The target is a bacterial YCII-related domain-containing protein.

Target sequence: MKHFLVEITYTRPFEEIAPIVPQHRAFLQEGYDRGWLLMSGPMNPRIGGIVIARAEREELLRNYFSRDPYALHHMASYRFLEFDPVKYQPFLDEWITKE

Starting minibinder sequence: MDEELDRLFRQLRSLLQEVENTDDEDRQEQLYQQMAEVFLRLADEIDELEREGNAEALRRALEALAELSEAALRYIRIREENEREERRRRSQ

Computed backbone of the complex, before any changes:
């Protein structure tokens, strides 16, 4: 199991992003329901968003995010930053370590 | 919750109608900013529907949002094309 920071960067003006935010939120809920996502939210300033995720391989996350409404409308780019969560609050242990 | 969602959809439809009926670019920009605020509020309402577990209401809300989102994008893209044309004219 691997862990990622997914950096979402808007490539269109926020006026174009805002109409798609509700669908993007619903899309992310699929990932939360499957236990892939821990937390997410917009950046400050709002130039994109951050998602903390887990997957067996980066390719699985890339495939999932290829269905993001932002990706489908060509209004964001994605970076997948793999990291090792060597230190975290104990109450996150199940999400961090589950198989 | 259904009351707030219905109110936001009515507000969004009213804003879209006003965008269609005005030629004033400054007013259109204000309307797009107001629509953005409504869309963000709608995203919060979608999150609440998901927490409530009402799959049918969620499905209907997402279908309505898809229609309104595409309408809003269509008007925004028309405005962007007009701004590009004006910039080209000014550089001549």
């Amino acid at each position: 199991m691997k862990h990622f920071l997914v950096e979402i960067t808007y490539t269109r003006p926020f006026e174009e992003i805002a109409p798609i935010v509700p669908q993007h939120r619903a899309f992310l809920q699929e990932g939360y329901d499957r236990g892939w996502l821990l937390m997410s939210g917009p950046m400050n300033p709002r130039i994109g968003g951050i998602v903390i995720a887990r997957a067996e391989r980066e390719e699985l996350l890339r495939n999932y995010f290829s269905r993001d409404p932002y990706a489908l409308h060509h209004m964001a780019s994605y970076r997948f930053l793999e990291f090792d969560p060597v230190k975290y609050q104990p109450f996150l242990d199940e999400w961090i370590t589950k198989e | 919750m259904d009351e707030e969602l219905d109110r936001l959809f009515r507000q969004l439809r009213s804003l879209l109608q006003e965008v269609e009926n005005t030629d004033d670019e400054d007013r259109q920009e204000q309307l797009y900013q107001q629509m953005a605020e409504v869309f963000l509020r709608l995203a919060d309402e979608i999150d609440e529907l998901e927490r409530e577990g009402n799959a049918e209401a969620l499905r209907r809300a997402l279908e309505a949002l898809a229609e309104l989102s595409e309408a809003a994008l269509r008007y925004i893209r028309i405005r962007e094309e007009n701004e590009r044309e004006e910039r080209r004219r000014r550089s001549q």

All structures here are computed models, and every binding outcome is a prediction drawn from them rather than a measurement.

## Candidate 1: Y32F/E50R/N82E

With Y32F/E50R/N82E, predicted binding is much weaker than for the starting design. In the original binder, Y32 on helix 2 grazes target E15, E50 on the same helix rests against target Q29, and N82 on helix 3 has no lasting contact. The mutant cannot be placed reliably on the target, and these few peripheral contacts do not explain so large a loss. The starting design is kept.

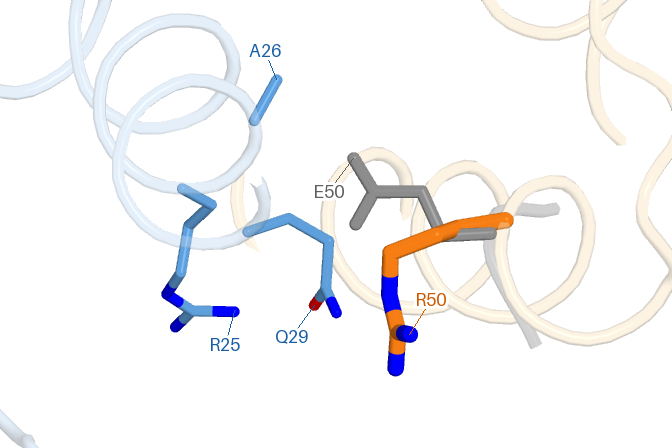
E50R is overlaid on the earlier pose near target R25, A26 and Q29, with the old side chain gray, the new one orange and target residues blue. Dashes in these pictures mark polar contacts in a single prediction; the text follows the consensus of the predictions, so the two can differ.

## Candidate 2: A43L/I76V

Predicted affinity falls sharply with A43L/I76V, and both mutations are dropped. Binder A43 fits against target V21, P22 and R25, while binder I76 lies along target E15 and E16. No dependable model of the new complex emerges. A branched leucine may fit poorly where a methyl group sufficed, and the shorter valine may cover less of the target, but the two effects cannot be separated.

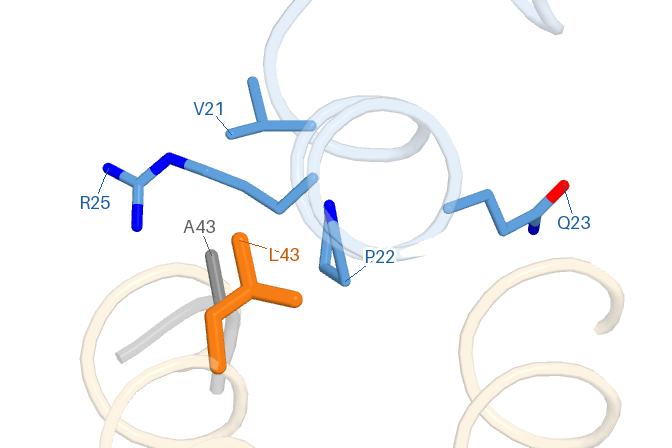
A43L is superimposed on the earlier pose beside target V21, P22, Q23 and R25.

## Candidate 3: I46L/S69T

The modelled interface deteriorates badly with I46L/S69T. Binder I46 only brushes target P22 and A26. Binder S69, on helix 3, sits against target P19 and hydrogen-bonds to its backbone and to target Q23. Threonine keeps the hydroxyl but adds a methyl group, and the mutant's position on the target becomes uncertain. Space at position 69 may be too tight for even this addition. Neither mutation is kept.

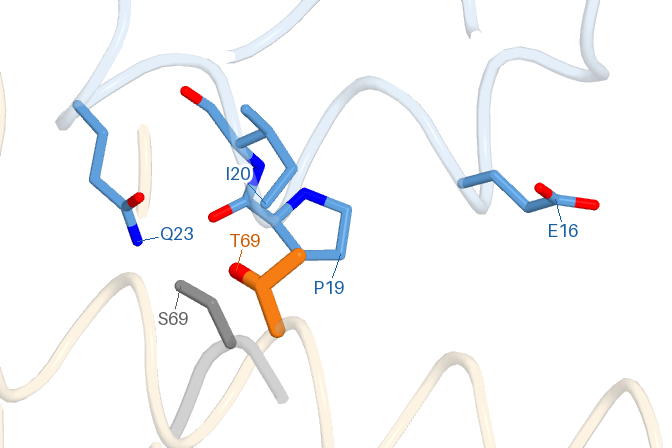
S69T is shown on the earlier pose with target E16, P19, I20 and Q23.

## Candidate 4: F39Y/L42A

For F39Y/L42A, predicted binding is reduced, so the starting design stays. The ring of binder F39 covers target A18, P19 and P22, a nonpolar patch well suited to an aromatic face. Tyrosine retains A18 and P19 but loses P22, and shortening binder L42 removes its light touch on the same proline. A new contact between binder A36 and target F14 apparently does not make up for the thinner coverage of P22.

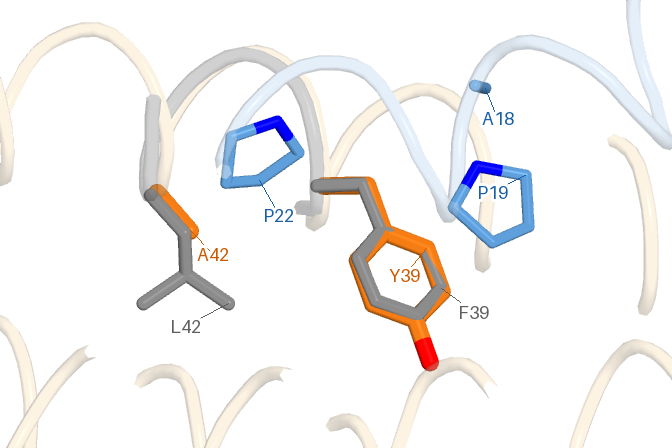
F39Y and L42A appear with target A18, P19 and P22.

## Candidate 5: A43F/E80Q

A43F/E80Q weakens predicted binding and is not carried forward. Binder F43 still touches target V21 and P22 but no longer R25, and the binder shifts. Its Q80 hydrogen-bonds to target E16, relieving a like-charge pairing but giving up the salt bridge to target R12.

In the shifted pose, binder A36 gains target F14 and E15, and binder S69 gains P22. However, the salt bridge from binder D44 to target R25 is lost, as are the contacts of binder L40 with V21 and binder E50 with Q29. The large ring plausibly pushes helix 2 out of its seat.

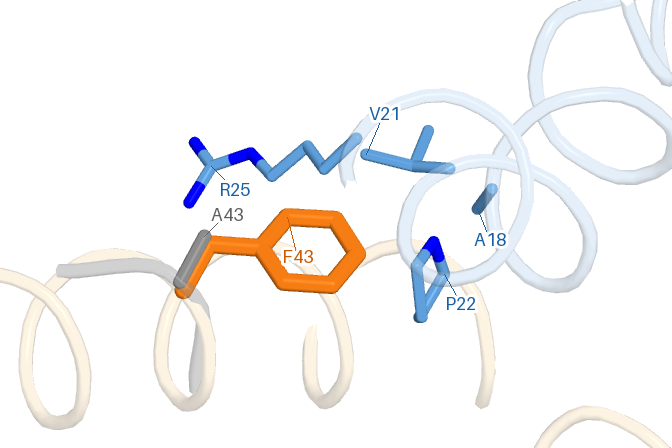
A43F is shown with the old binder laid onto the new pose, near target A18, V21, P22 and R25.

## Candidate 6: F39G/A66E/E80A

A large drop in predicted affinity follows F39G/A66E/E80A, and all three are discarded. The model finds no trustworthy binding arrangement. Glycine removes the binder's ring from target A18, P19 and P22, and can also destabilize a helix. E80A removes the charge paired with target R12, while A66E adds one where the binder skims target Q23. Any of these could contribute.

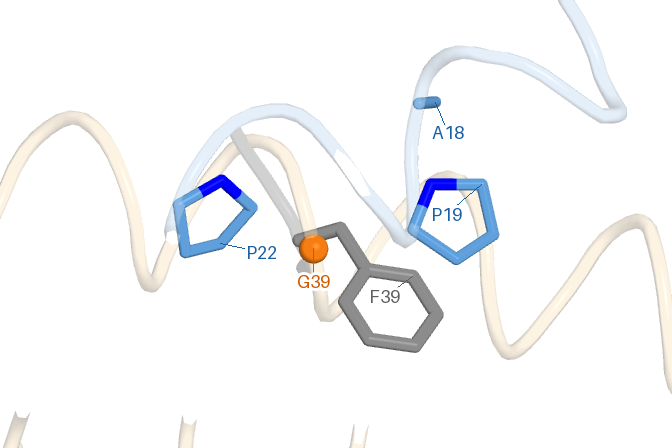
F39G is drawn beside target A18, P19 and P22.

## Candidate 7: Y32F/E63Q/Y75A

Predicted binding is stronger with Y32F/E63Q/Y75A, which becomes the best design so far. Binder F32 grazes target E15 just as tyrosine did, and binder positions 63 and 75 have no persistent target contact before or after. The contacts therefore do not explain the gain, and no single mutation can be credited. Y32F was also part of candidate 1, so it is evidently tolerable in different company.

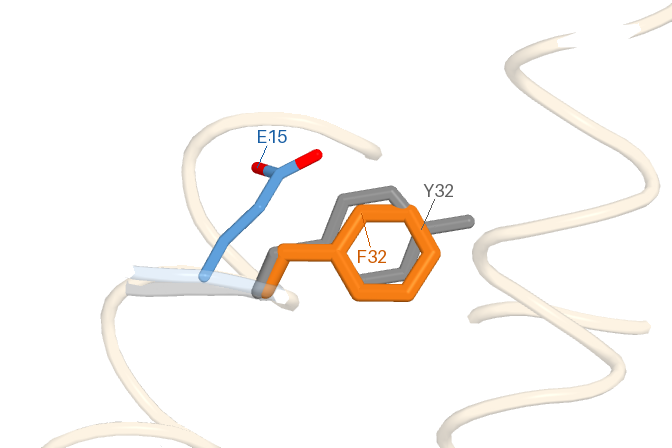
Y32F is shown next to target E15.

## Candidate 8: A36G/F39L

With A36G/F39L, the modelled interface deteriorates greatly, and the binder has no well-defined placement. Binder A36 lightly touches target F14 and A18, and glycine removes that side chain while making helix 2 more flexible. Leucine at binder position 39 remains hydrophobic but lacks the flat ring that spans target A18, P19 and P22. Shape may matter here as well as hydrophobicity. Candidate 7 remains the best design so far.

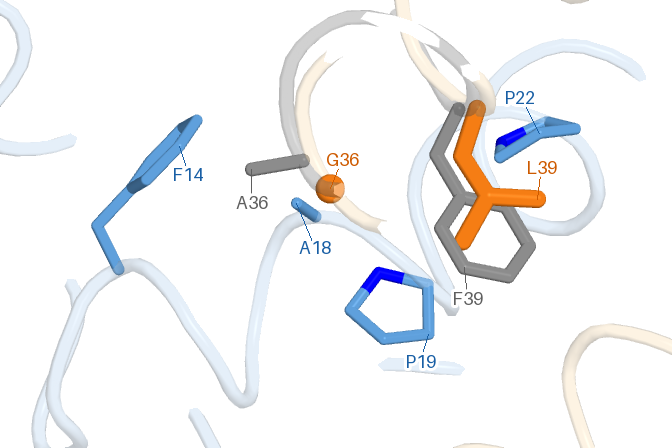
F39L and A36G are displayed with target F14, A18, P19 and P22.

## Candidate 9: F32L/L65H/E80P

Predicted affinity falls with F32L/L65H/E80P, and the mutations are set aside. Binder L32 keeps the faint contact with target E15. Binder L65 touched only target P22, whereas histidine also reaches Q23 and hydrogen-bonds to the backbone of P19. Meanwhile, binder S69 loses its own bond to that backbone and binder F39 loses P22, suggesting that histidine competes with its neighbors. Proline at binder position 80 abandons the salt bridge to target R12 and may distort helix 3.

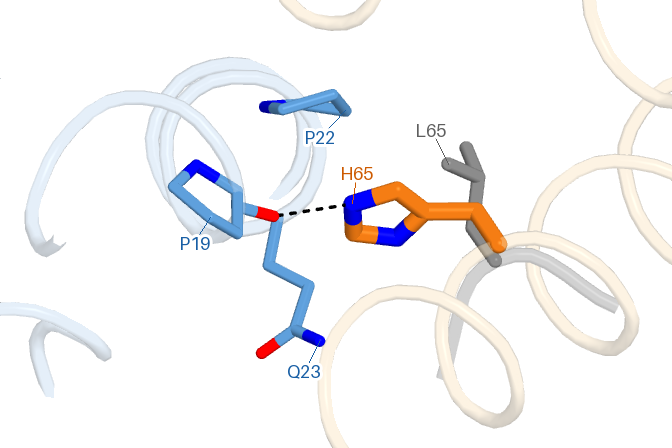
L65H is pictured with target P19, P22 and Q23.

## Candidate 10: L65R/L73E

L65R/L73E makes predicted binding far weaker, and neither mutation is retained. Binder L65 lies against target P22, and binder L73 against target P19, I20 and M75. The mutant yields no reliable complex. Both mutations put a charge against nonpolar surface, where it would probably shed water without finding a compensating partner.

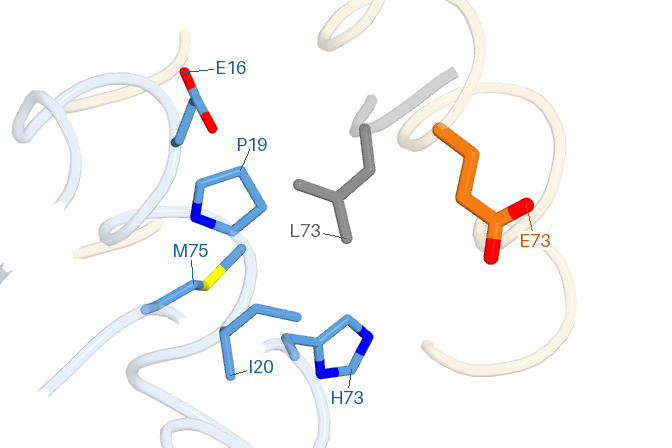
L73E is overlaid on the earlier pose among target E16, P19, I20, H73 and M75.

## Candidate 11: L65Y/R79S

Predicted binding is reduced with L65Y/R79S, leaving candidate 7 in place. Binder Y65 extends from target P22 to P19 and Q23, hydrogen-bonding to the P19 backbone and to Q23. Binder F32 and Q33 also gain contact with target E15, and binder A36 with F14.

Against these gains, S79 cannot maintain the arginine's salt bridge to target E15, and binder F39, A43 and L62 lose target P22, V21 and A26, respectively. As with histidine, a ring at position 65 seems to make its contacts at the expense of existing ones.

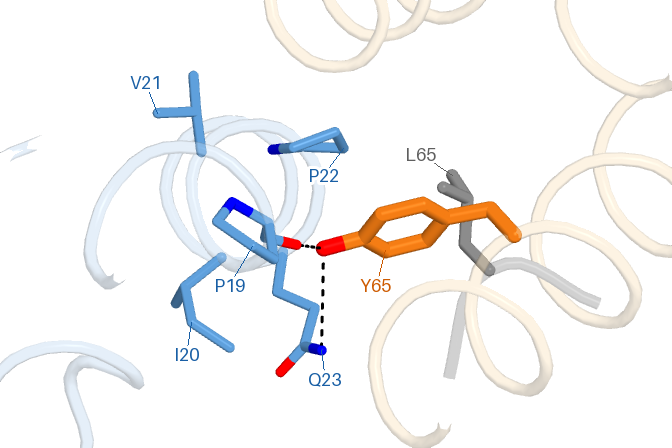
L65Y is shown alongside target P19, I20, V21, P22 and Q23.

## Candidate 12: D47Q/S69Y

Under D47Q/S69Y, predicted affinity falls steeply, and the pair is rejected. The binder's placement becomes unreliable. Glutamine lacks the negative charge with which binder D47 pairs with target R25. Tyrosine is far larger than binder S69, which already lies close against target P19 and Q23, so crowding is a likely further cost.

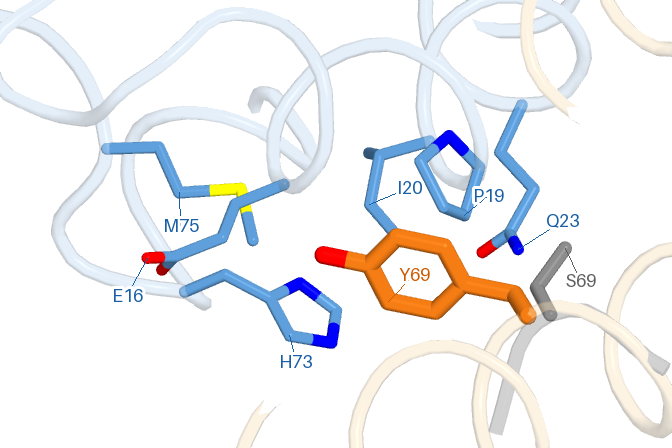
S69Y is superimposed on the earlier pose with target E16, P19, I20, Q23, H73 and M75.

## Candidate 13: L65K/E80V

The modelled interface deteriorates severely with L65K/E80V, and no credible binding geometry is found. Lysine, like arginine earlier, puts a long, charged binder side chain where leucine met target P22. Valine cannot reproduce the salt bridge from binder E80 to target R12 and is less suited to a helix. The best design so far is unchanged.

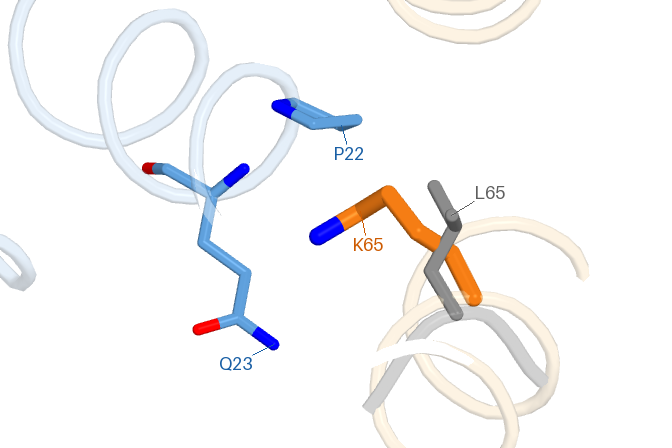
L65K appears beside target P22 and Q23.

## Candidate 14: D47E/R79E/E80L

Predicted binding is much weaker for D47E/R79E/E80L, so none is adopted. All three binder positions formed salt bridges, and the mutant has no dependable bound structure. D47E keeps the charge facing target R25 but changes its reach. R79E sets a negative charge opposite target E15, and E80L removes the partner of target R12. The charge reversal is a plausible cause, though it is not tested alone.

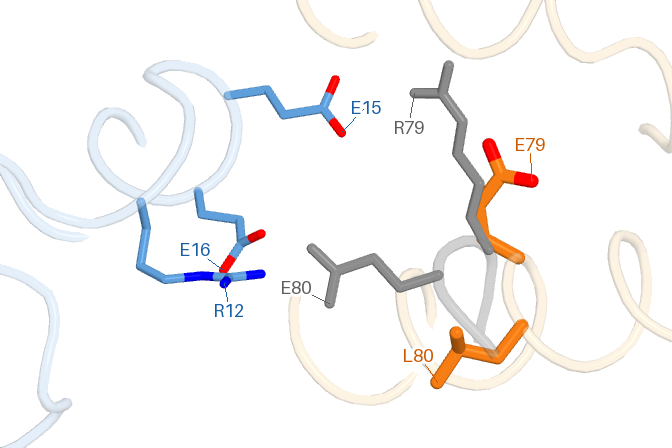
E80L and R79E are laid onto the earlier pose near target R12, E15 and E16.

## Candidate 15: L42N/D47N/S69F

L42N/D47N/S69F greatly reduces predicted binding and is discarded. The model cannot settle on a placement for this binder. L42N puts a polar group at the edge of target P22, D47N neutralizes a partner of target R25, and S69F introduces a ring beside target P19. Threonine, tyrosine and phenylalanine at binder position 69 have all accompanied large predicted losses, consistent with limited room there.

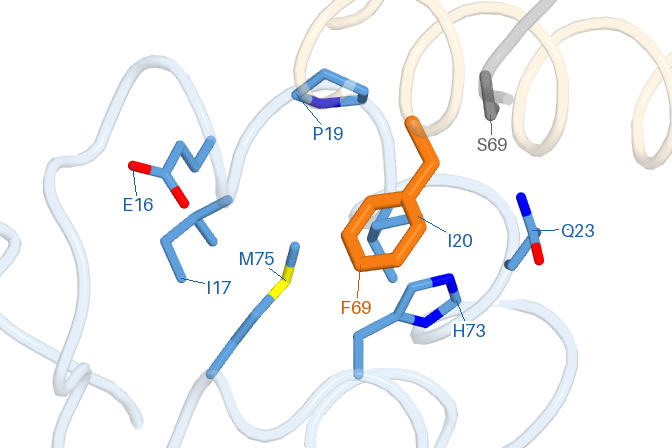
S69F is shown on the earlier pose among target E16, I17, P19, I20, Q23, H73 and M75.

## Candidate 16: L65V/I78R

Predicted affinity rises with L65V/I78R, making this the best design so far. Binder V65 preserves the contact with target P22, and binder position 78 has no stable contact as either isoleucine or arginine. Elsewhere, binder L73 loses target P19, so the contacts offer no direct explanation for the gain. A compact nonpolar residue may suit position 65 better than the rings and charges tried earlier, but R78 could also contribute.

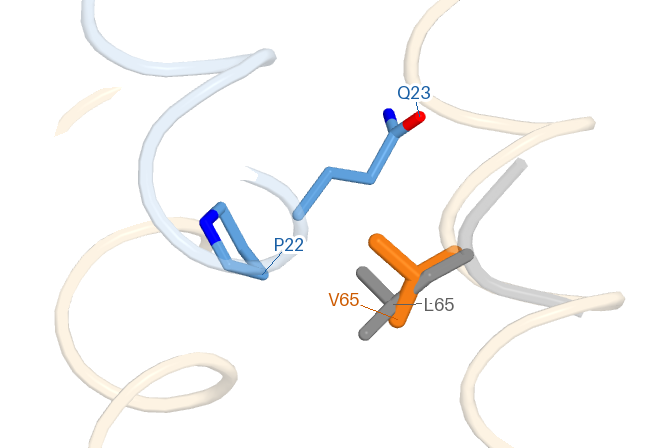
L65V is drawn with target P22 and Q23.

## Candidate 17: E50R/S69G

With E50R/S69G, predicted binding is improved over candidate 16, and both mutations are kept. Binder R50 rests against target Q29 as glutamate did. Binder G69 gives up the serine's hydrogen bonds and only skims target P19, I20 and Q23. Nearby, binder A66 gains contact with Q23, and binder E70 forms hydrogen bonds to target Q23 and H73. Binder L40, A43 and L62 lose target R46, V21 and A26, respectively.

Removing the side chain may let helix 3 settle more favorably, which fits the results for larger residues at position 69, although E50R may share the credit. Both Y32F and E50R from candidate 1 have now been accepted, pointing to N82E or that particular combination as the cause of the earlier loss.

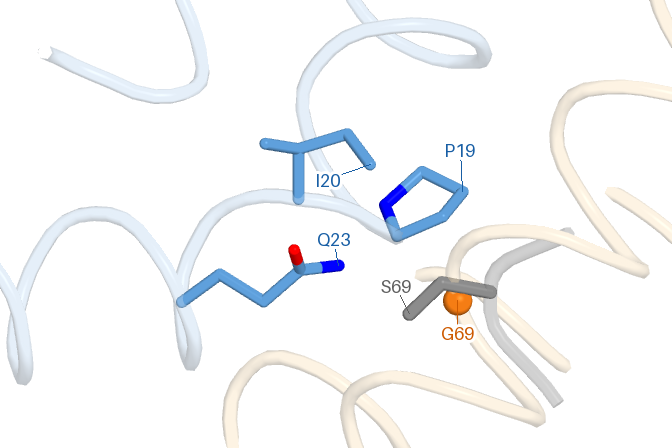
S69G is shown next to target P19, I20 and Q23.

## The resulting design

Candidate 17 is the best design overall. It carries Y32F/E50R/E63Q/L65V/S69G/Y75A/I78R, its interface is modelled with confidence, and its predicted binding is much stronger than that of the starting design.

Final sequence: MDEELDRLFRQLRSLLQEVENTDDEDRQEQLFQQMAEVFLRLADEIDELRREGNAEALRRALQAVAELGEAALRAIRRREENEREERRRRSQ

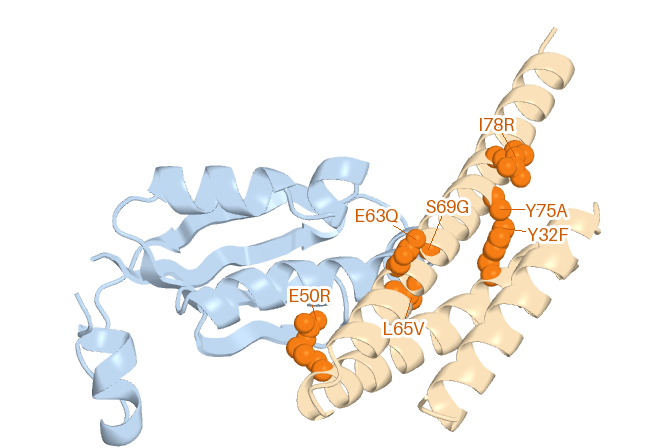
The whole final complex is shown with the target pale blue, the binder pale orange and the side chains that differ from the start as orange spheres.

## What this target wants from a binder

The predictions favor nonpolar coverage of the target's helical surface from F14 to P22. Binder F39 spans A18, P19 and P22, and no replacement tried did as well. Binder L40 covers F14 and V21, A72 meets P19, L73 covers I20 and M75, and I76 lies along E15 and E16. Close to the target's prolines, small side chains are favored: alanine at binder position 43, valine at 65 and glycine at 69.

Around this center, the models favor complementary charges. Binder D44 and D47 pair with target R25, R77 with E16, R79 with E15, and E80 with R12, despite some like-charge neighbors. Binder E70 adds hydrogen bonds to target Q23 and H73.

Since mutations were always tested in groups, the cautions are inferences. The predictions disfavor enlarging binder positions 43 or 69, placing a ring or charge at 65, putting a charge at 73, and disturbing the salt bridges at 47, 79 and 80. They favor an added hydrogen bond only if the surrounding fit survives.